# Residue replacements in an antibody Fv against NusA

The target is the probable transcription termination protein NusA from Halococcus morrhuae: MRVTLSDTALRHIALFEDVTGASAVDCLVDDDRVCFLVATGEMSDAIGPDGTTVEQVEERLDKRVSLVENADTAELFVANALAPAVVHNVTISENASTVAYAEVDRADTGVAIGRDGETIETARRLAERQFDIDDIELA

The starting Fv has heavy (H:) and light (L:) chains, each numbered sequentially: VH: EVQLVQSGAEVKKPGSSVKVSCKASGYTFSRYNIGWVRQAPGQGLEWMGYINPSLGSTRYAQKFQGRVTITADESTTTAYMELSGLTSDDTAVYYCAREYYGSGFDYWGQGTTVTVSS VL: EIVLTQSPDFQSVTPKEKVTITCRASQRIGSYLHWYQQKPDQPPKLLIKGAIQSISGVPSRFSGSGSGTDFTLTINGLEAEDAGTYYCQQQYETPPTFGPGTKVDIK

The predicted pose of the binder on its target:
């Protein structure tokens, strides 16, 4: 496996898969929220009709839940992690460190950052774990 | 026909060690954790630790940290729990039980009685 | 560590009557609460997982409810074979912990 999962992450993934029928390939666990990295093509199963399935997961975990769809390339992955912000392009630079430059629609910069920076920070954590990307910068 | 079959009862002196085996059959051994739970006479259930057989990773209850060692042998589908520095407070029935990541202990061994007497 | 309490400690119940056992957690644990039955000289048996989910082979008279901190196991129509001790157990975090147990006898 590419990433190491904590004991808590494994428990939350097991519950997520039991409730949704979708697969999670990673899980970030914080005190008040959980983010699942959902297998490509399985977001609709995870969300369910009118979001009722993911709401079930939230109820059973007693935490807020966010979902990010996995991708095979770093560029698409970063764009997925910043959803629903509109991302026009992602460029990966590999110099002293590996940085993803995400060209986000100017109207969506706030969406990409998220409340208290939660979206961009979650995106950074997932990108580092899955693609060894050191940072994401909004352009 | 999931089964967990444990080694037989043991009588031990204080200060010694005990190693209990748990032979699993009827399922894919590496897909489930094996936990160890003990029960002193007339008392409730006390979780000791677990092993993930595929990763070899273990977690132990703080009370037993440094005294308990849990291992697994995939070739024989057998888990082991070794408890050292035994005292009379360790007299109990010791169970192995399988679990899938927080989904409860769905199958249990028959239990192994360990008696520690001077 | 998460502490679980159970109520009552003991019940003596006439067959076919309803049994209600409660479990309270010292913090919120979502639905990570399981129920076990233990008969004398036997290992525990899983009855309900995830607070509400039935286990194959367990009679339908057993049901679970609750979430968060307050959970209930109900035996709707007690049978003689149901005598034993009932434990709740959390797996929200490590170490998993058990409640002290509720003993149910047949009157």
């Amino acid at each position: 496996m590419r990433v190491t999962l904590s004991d808590t992450a494994l428990r939350h993934i097991a519950l997520f898969e039991d409730v949704t029928g979708a697969s999670a390939v990673d899980c970030l666990v914080d005190d008040d929220r959980v983010c699942f990295l959902v297998a490509t093509g399985e977001m609709s199963d995870a969300i369910g009709p009118d979001g009722t399935t993911v709401e079930q997961v939230e109820e059973r975990l007693d935490k807020r839940v966010s979902l990010v769809e996995n991708a095979d390339t770093a560029e698409l992955f970063v764009a997925n992690a910043l959803a629903p912000a509109v991302v026009h392009n992602v460029t990966i630079s590999e110099n002293a460190s590996t940085v993803a430059y995400a060209e986000v629609d100017r109207a969506d910069t706030g969406v990409a950052i998220g409340r208290d920076g939660e979206t961009i920070e979650t995106a950074r954590r997932l990108a580092e774990r899955q693609f060894d990307i050191d940072d994401i910068e909004l352009a | 026909e999931v089964q967990l079959v444990q080694s037989g009862a043991e009588v031990k002196k204080p200060g010694s060690s005990v190693k209990v085996s748990c032979k699993a059959s009827g399922y894919t051994f590496s897909r489930y954790n094996i936990g160890w739970v003990r029960q002193a006479p007339g008392q409730g259930l006390e979780w000791m630790g677990y092993i993930n057989p595929s990763l070899g990773s273990t977690r132990y209850a703080q009370k037993f940290q440094g005294r308990v060692t849990i291992t697994a042998d995939e070739s024989t589908t057998t888990a082991y729990m070794e408890l050292s520095g035994l005292t009379s407070d360790d007299t109990a029935v010791y169970y192995c039980a399988r679990e899938y990541y927080g989904s409860g202990f769905d199958y249990w061994g028959q239990g192994t009685t360990v008696t520690v007497s001077s | 560590e998460i502490v679980l309490t159970q109520s009552p400690d003991f019940q003596s119940v006439t067959p076919k009557e309803k049994v209600t056992i409660t479990c309270r957690a010292s913090q919120r644990i979502g639905s990570y609460l399981h129920w076990y039955q233990q008969k004398p000289d036997q290992p525990p048996k899983l009855l309900i997982k995830g607070a509400i989910q039935s286990i194959s082979g367990v009679p339908s008279r057993f049901s679970g409810s609750g979430s968060g901190t307050d959970f209930t196991l109900t035996i709707n129509g007690l049978e003689a074979e149901d005598a034993g001790t009932y434990y709740c157990q959390q797996q929200y975090e490590t170490p998993p912990t058990f409640g002290p147990g509720t003993k149910v006898d047949i009157k």

All structures and binding changes described here are computational predictions, and none has been confirmed by measurement.

## H:N52Y

Is H:N52Y a predicted gain, a loss or a wash? A wash. In CDR-H2, H:Asn52 has no stable contact, whereas tyrosine lies against target Asp7 and hydrogen-bonds to it. New packing also appears at target Leu10, Arg11 and Arg60.

However, H:Tyr50 loses its hydrogen bond to Asp7, and the L:Gln91 backbone loses its bond to Arg11, so the changes may cancel. The starting design remains the parent, the best design so far, on which the next step builds.

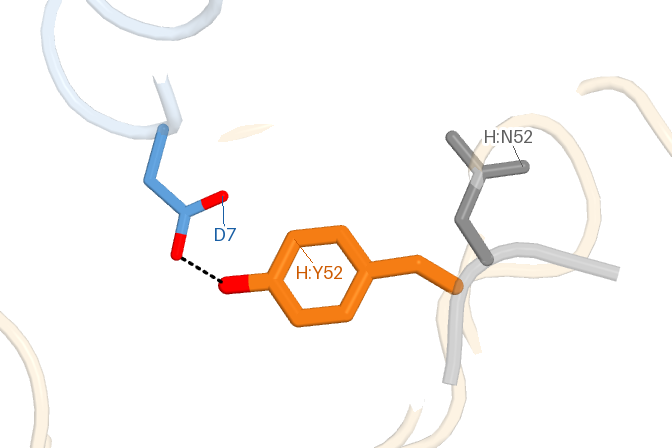
H:N52Y beside target Asp7, with the old side chain gray, the new one orange and the target residue blue. Each close-up shows one of several predicted models, with close polar atoms joined by dashes; the text goes by what most predictions agree on, which may be fewer bonds.

## L:Q91Y

Might the L:Q91Y variant be expected to bind more poorly? Yes, far poorer binding is expected. In CDR-L3, L:Gln91 hydrogen-bonds to target Arg11 through its backbone. With tyrosine, the complex cannot be modelled reliably. The ring may be too bulky for the loop to keep its position, and the parent retains glutamine.

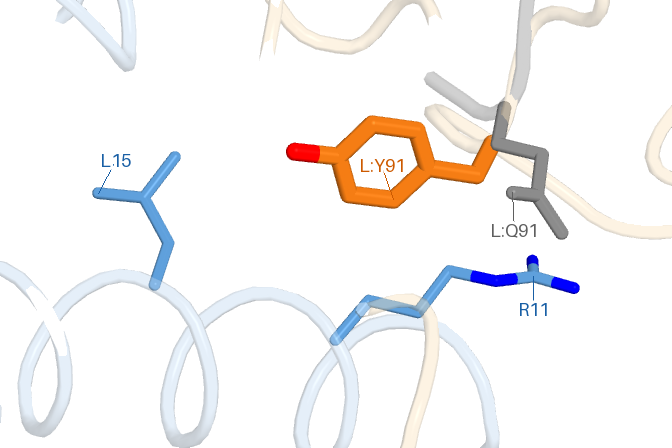
L:Q91Y with target Arg11 and Leu15.

## H:N52F

Does H:N52F leave predicted affinity intact? No, it probably drops, and the parent stands. Unlike asparagine, phenylalanine rests against target Asp7, while H:Leu55 and H:Tyr101 gain packing on target Leu10 and Arg11, respectively.

Yet L:Tyr32 stops packing against Arg11, and H:Tyr50 again loses its bond to Asp7. Phenylalanine has no hydroxyl to supply a substitute bond, which may be why it seems less well tolerated than tyrosine.

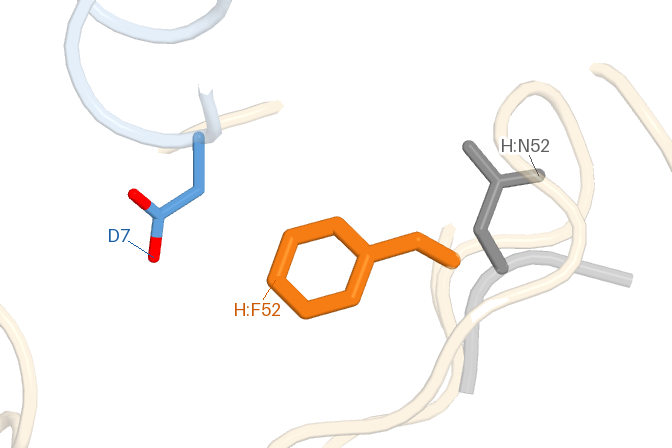
H:N52F with target Asp7.

## H:N52I

Is predicted binding increased, decreased or unchanged by H:N52I? Increased, and this variant becomes the parent. Where asparagine has no lasting contact, isoleucine just grazes target Leu10, which hardly explains the gain. Possibly a compact hydrophobic side chain suits this spot without disturbing H:Tyr50 as both aromatic rings do.

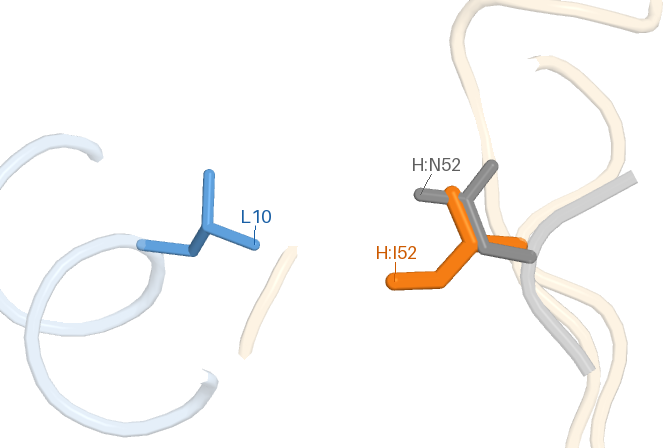
H:N52I with target Leu10.

## L:P96H

Is the interaction likely to be reinforced by L:P96H? No, it is predicted to stay much the same, so the parent is kept. In CDR-L3, L:Pro96 does not engage the target, and histidine only brushes target Arg11.

H:Tyr50 gains a hydrogen bond to Arg11 and, with H:Ile52, packs against target Asp7. In apparent exchange, L:Thr94 loses its bond to Arg11, and L:Tyr32 loses both its Arg11 packing and its bond to the target His12 backbone.

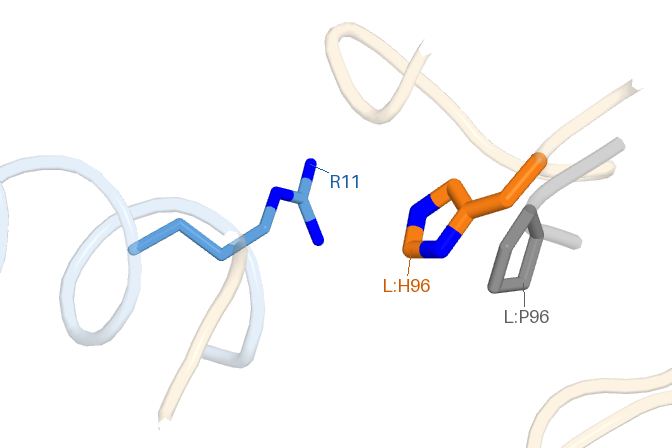
L:P96H with target Arg11.

## L:P96R

Which label fits the predicted binding of L:P96R: gain, loss or neutral? Loss, and a large one, so the replacement is dropped. Proline has no stable contact to lose, and the arginine variant gives no dependable structure to inspect. One plausible cause is repulsion between the new positive charge and target Arg11.

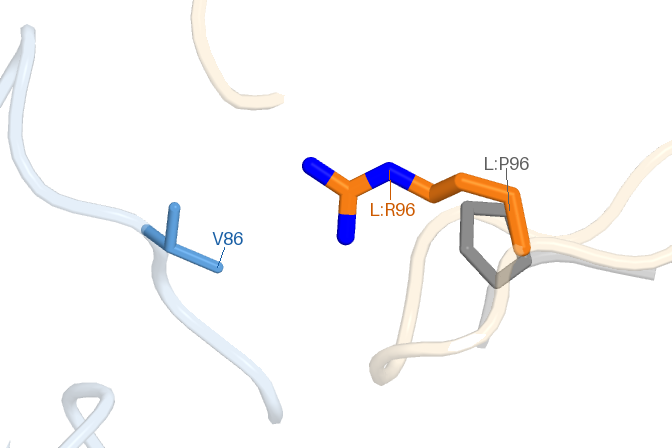
L:P96R with target Val86, showing the old binder laid onto the new pose.

## L:S31D

Is L:S31D expected to be a gain, a loss or a wash? A large loss. In CDR-L1, L:Ser31 sits against target Arg60, and their backbones share a hydrogen bond.

Aspartate might seem a natural partner for arginine, but no trustworthy binding arrangement emerges for the variant. This close backbone approach may need a small, neutral side chain. Serine stays.

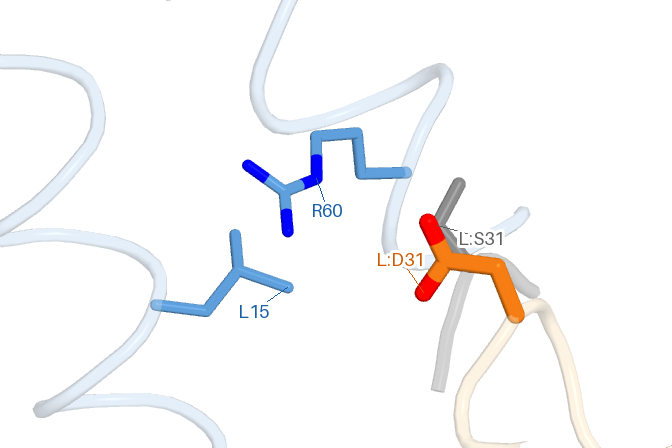
L:S31D with target Leu15 and Arg60.

## L:P96Y

Might L:P96Y be expected to weaken binding? No, it is predicted to bind better and is carried forward. Where proline makes no regular contact, tyrosine both packs against target Arg11 and hydrogen-bonds to it. H:Tyr101 also gains packing on Arg11, although L:Thr94 loses its bond there.

Tyrosine seems to offer the reach that histidine lacks, without the positive charge of arginine.

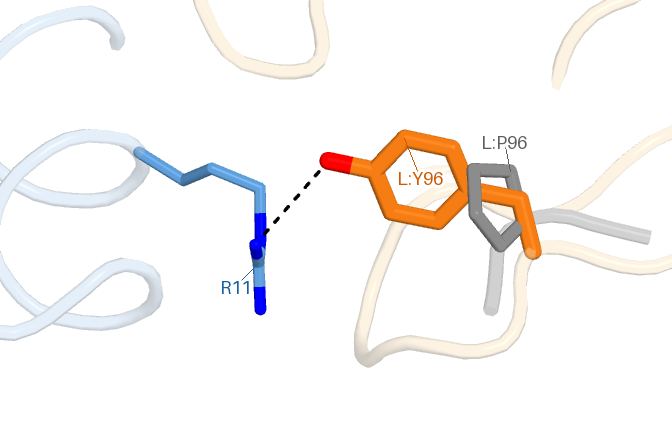
L:P96Y with target Arg11.

## H:R59H/L:I52N

Does H:R59H/L:I52N preserve affinity? Yes, predicted affinity is about the same, and the parent is unchanged. In CDR-H2, H:Arg59 packs against target Asp7 and forms a salt bridge with it, whereas histidine scarcely reaches it. In CDR-L2, asparagine makes a glancing contact with target Arg60, where L:Ile52 has no stable one.

Elsewhere, H:Tyr50 gains packing on Asp7, while H:Tyr100 loses it on target Ala14 and L:Tyr32 on target Arg11. The contacts do not explain why these losses are tolerated, and neither replacement is tested alone.

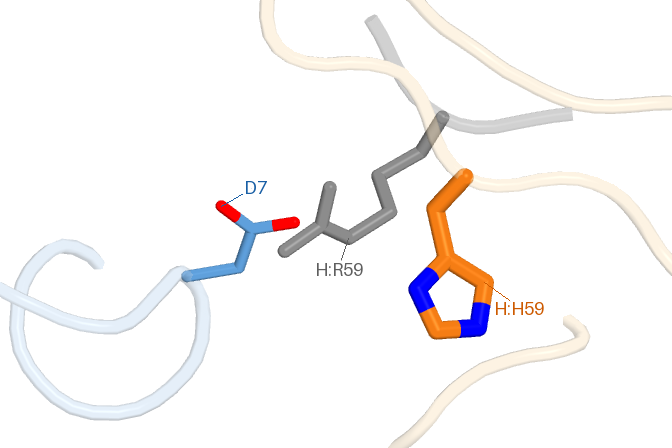
H:R59H with target Asp7.

## L:G50Y/L:I52D

Does L:G50Y/L:I52D increase computed binding, decrease it or leave it unchanged? It increases it, and both CDR-L2 replacements join the parent. L:Gly50 only skims target Arg60, whereas tyrosine packs against target Leu15 and Asp18 and bonds to Arg60 through its backbone. L:Asp52 forms a salt bridge with Arg60 in place of an unengaged isoleucine.

Filling the space beside glycine and pairing opposite charges could both help, but this step cannot separate their contributions.

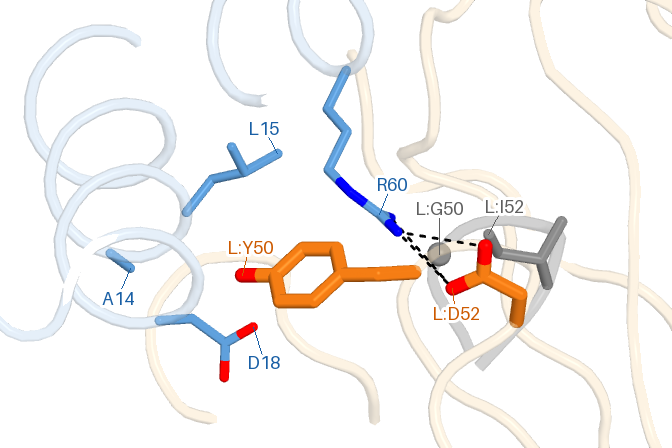
L:G50Y/L:I52D with target Ala14, Leu15, Asp18 and Arg60.

## L:T94W

Is L:T94W likely to reinforce the interaction? No, it is predicted to undermine it, and threonine is kept. In the parent's CDR-L3, L:Thr94 is only in marginal contact with target Arg11. Tryptophan presses against target Asp7 and Arg11, while H:Ile52 gains packing on Asp7 and H:Leu55 on target Leu10.

However, L:Tyr32 and L:Tyr96 both lose their packing against Arg11, and L:Tyr32 loses its bond to the target His12 backbone. The large ring appears to displace contacts worth more than those it adds.

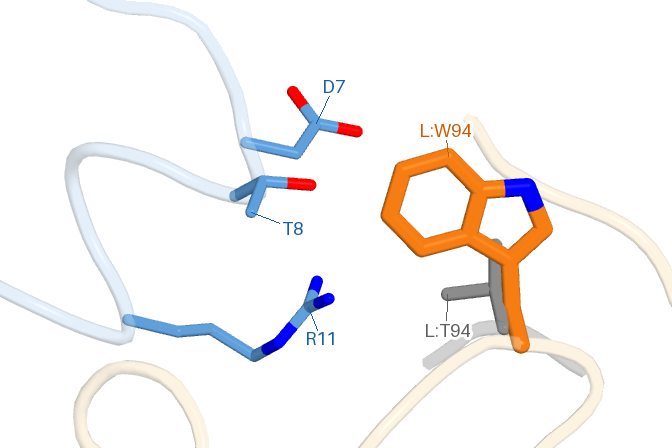
L:T94W with target Asp7, Thr8 and Arg11.

## H:S57E

Should H:S57E be labelled a gain, a loss or neutral for binding? Neutral, by prediction, so the parent stands. Neither serine nor glutamate holds a target contact from this CDR-H2 position.

H:Leu55 gains packing on target Leu10, while L:Arg28 loses packing on target Asp62 and L:Tyr32 loses its bond to the target His12 backbone. These shifts seem to have little net effect.

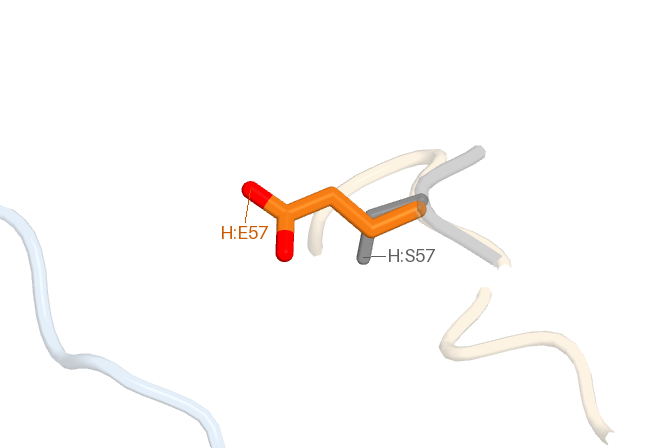
H:S57E, with no target residue close enough to draw.

## H:S57Q

What is the prediction for H:S57Q: gain, loss or wash? A wash, and the parent is retained. Like serine, glutamine finds no consistent partner on the target. L:Tyr32 again loses its hydrogen bond to the target His12 backbone, apparently at little cost.

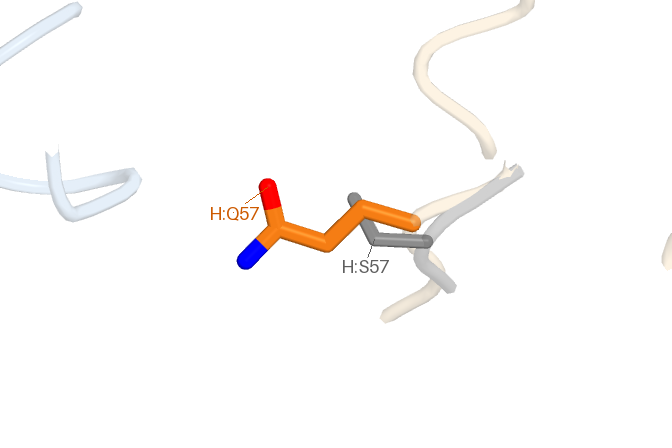
H:S57Q, with no target residue near enough to show.

## H:S57R

Might the H:S57R variant be expected to bind less well? No, better binding is expected, and it becomes the parent. Where serine has no stable contact, arginine forms a salt bridge with target Asp7 and a hydrogen bond to the target Leu5 backbone. Since glutamate and glutamine bring no gain, the benefit probably comes from long reach combined with positive charge.

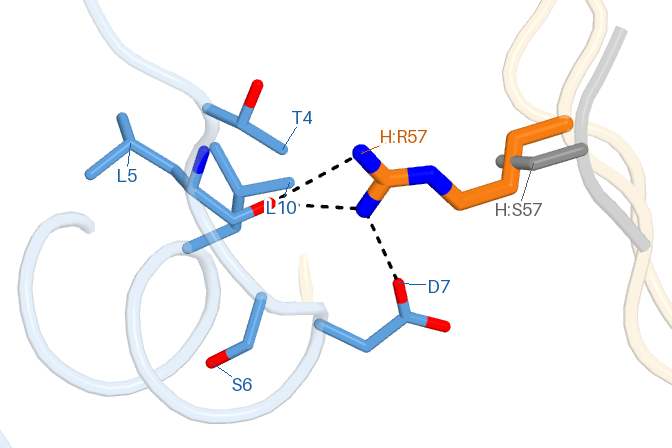
H:S57R with target Thr4, Leu5, Ser6, Asp7 and Leu10.

## The design with H:N52I/H:S57R/L:G50Y/L:I52D/L:P96Y

The best design of the series is predicted to bind far better than the starting Fv: VH: EVQLVQSGAEVKKPGSSVKVSCKASGYTFSRYNIGWVRQAPGQGLEWMGYIIPSLGRTRYAQKFQGRVTITADESTTTAYMELSGLTSDDTAVYYCAREYYGSGFDYWGQGTTVTVSS VL: EIVLTQSPDFQSVTPKEKVTITCRASQRIGSYLHWYQQKPDQPPKLLIKYADQSISGVPSRFSGSGSGTDFTLTINGLEAEDAGTYYCQQQYETPYTFGPGTKVDIK

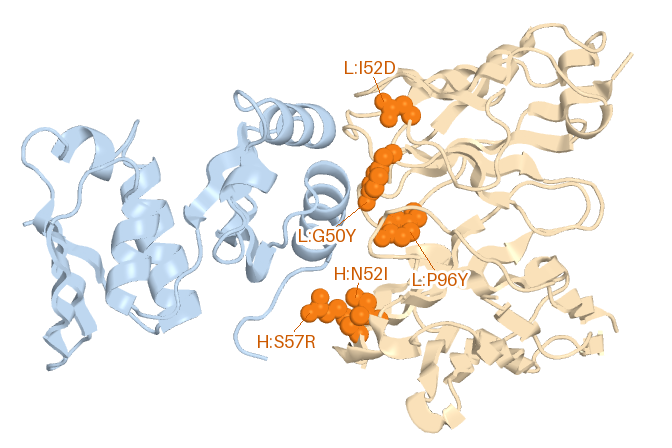
The whole final complex, with the target pale blue, the binder pale orange and the side chains that differ from the start as orange spheres.

## What this target wants from a binder

The predictions favor tyrosines against this largely helical site. L:Tyr32 covers target Arg11, His12, Leu15 and Leu61, while L:Tyr50 meets target Leu15 and Asp18. H:Tyr100 rests on target Ala14, and H:Tyr101 on target Leu10 and Arg11. That arginine is also held by L:Tyr96 and the backbones of L:Gln91 and L:Tyr92.

They also favor complementary charges around this core. H:Arg57 and H:Arg59 pair with target Asp7, which H:Tyr50 hydrogen-bonds, although H:Arg59 may be replaceable. L:Arg28 pairs with target Asp62, framework L:Lys49 with target Asp18, and L:Asp52 with target Arg60. The evidence supports L:Asp52 and L:Tyr50 only as a pair. At H:52, isoleucine is preferred to asparagine, tyrosine or phenylalanine.

The predictions argue against bulky aromatics at L:91 and L:94, arginine at L:96, and aspartate in place of L:Ser31. A new contact appears most useful when it comes from an underused position and spares the existing tyrosine contacts with target Asp7 and Arg11.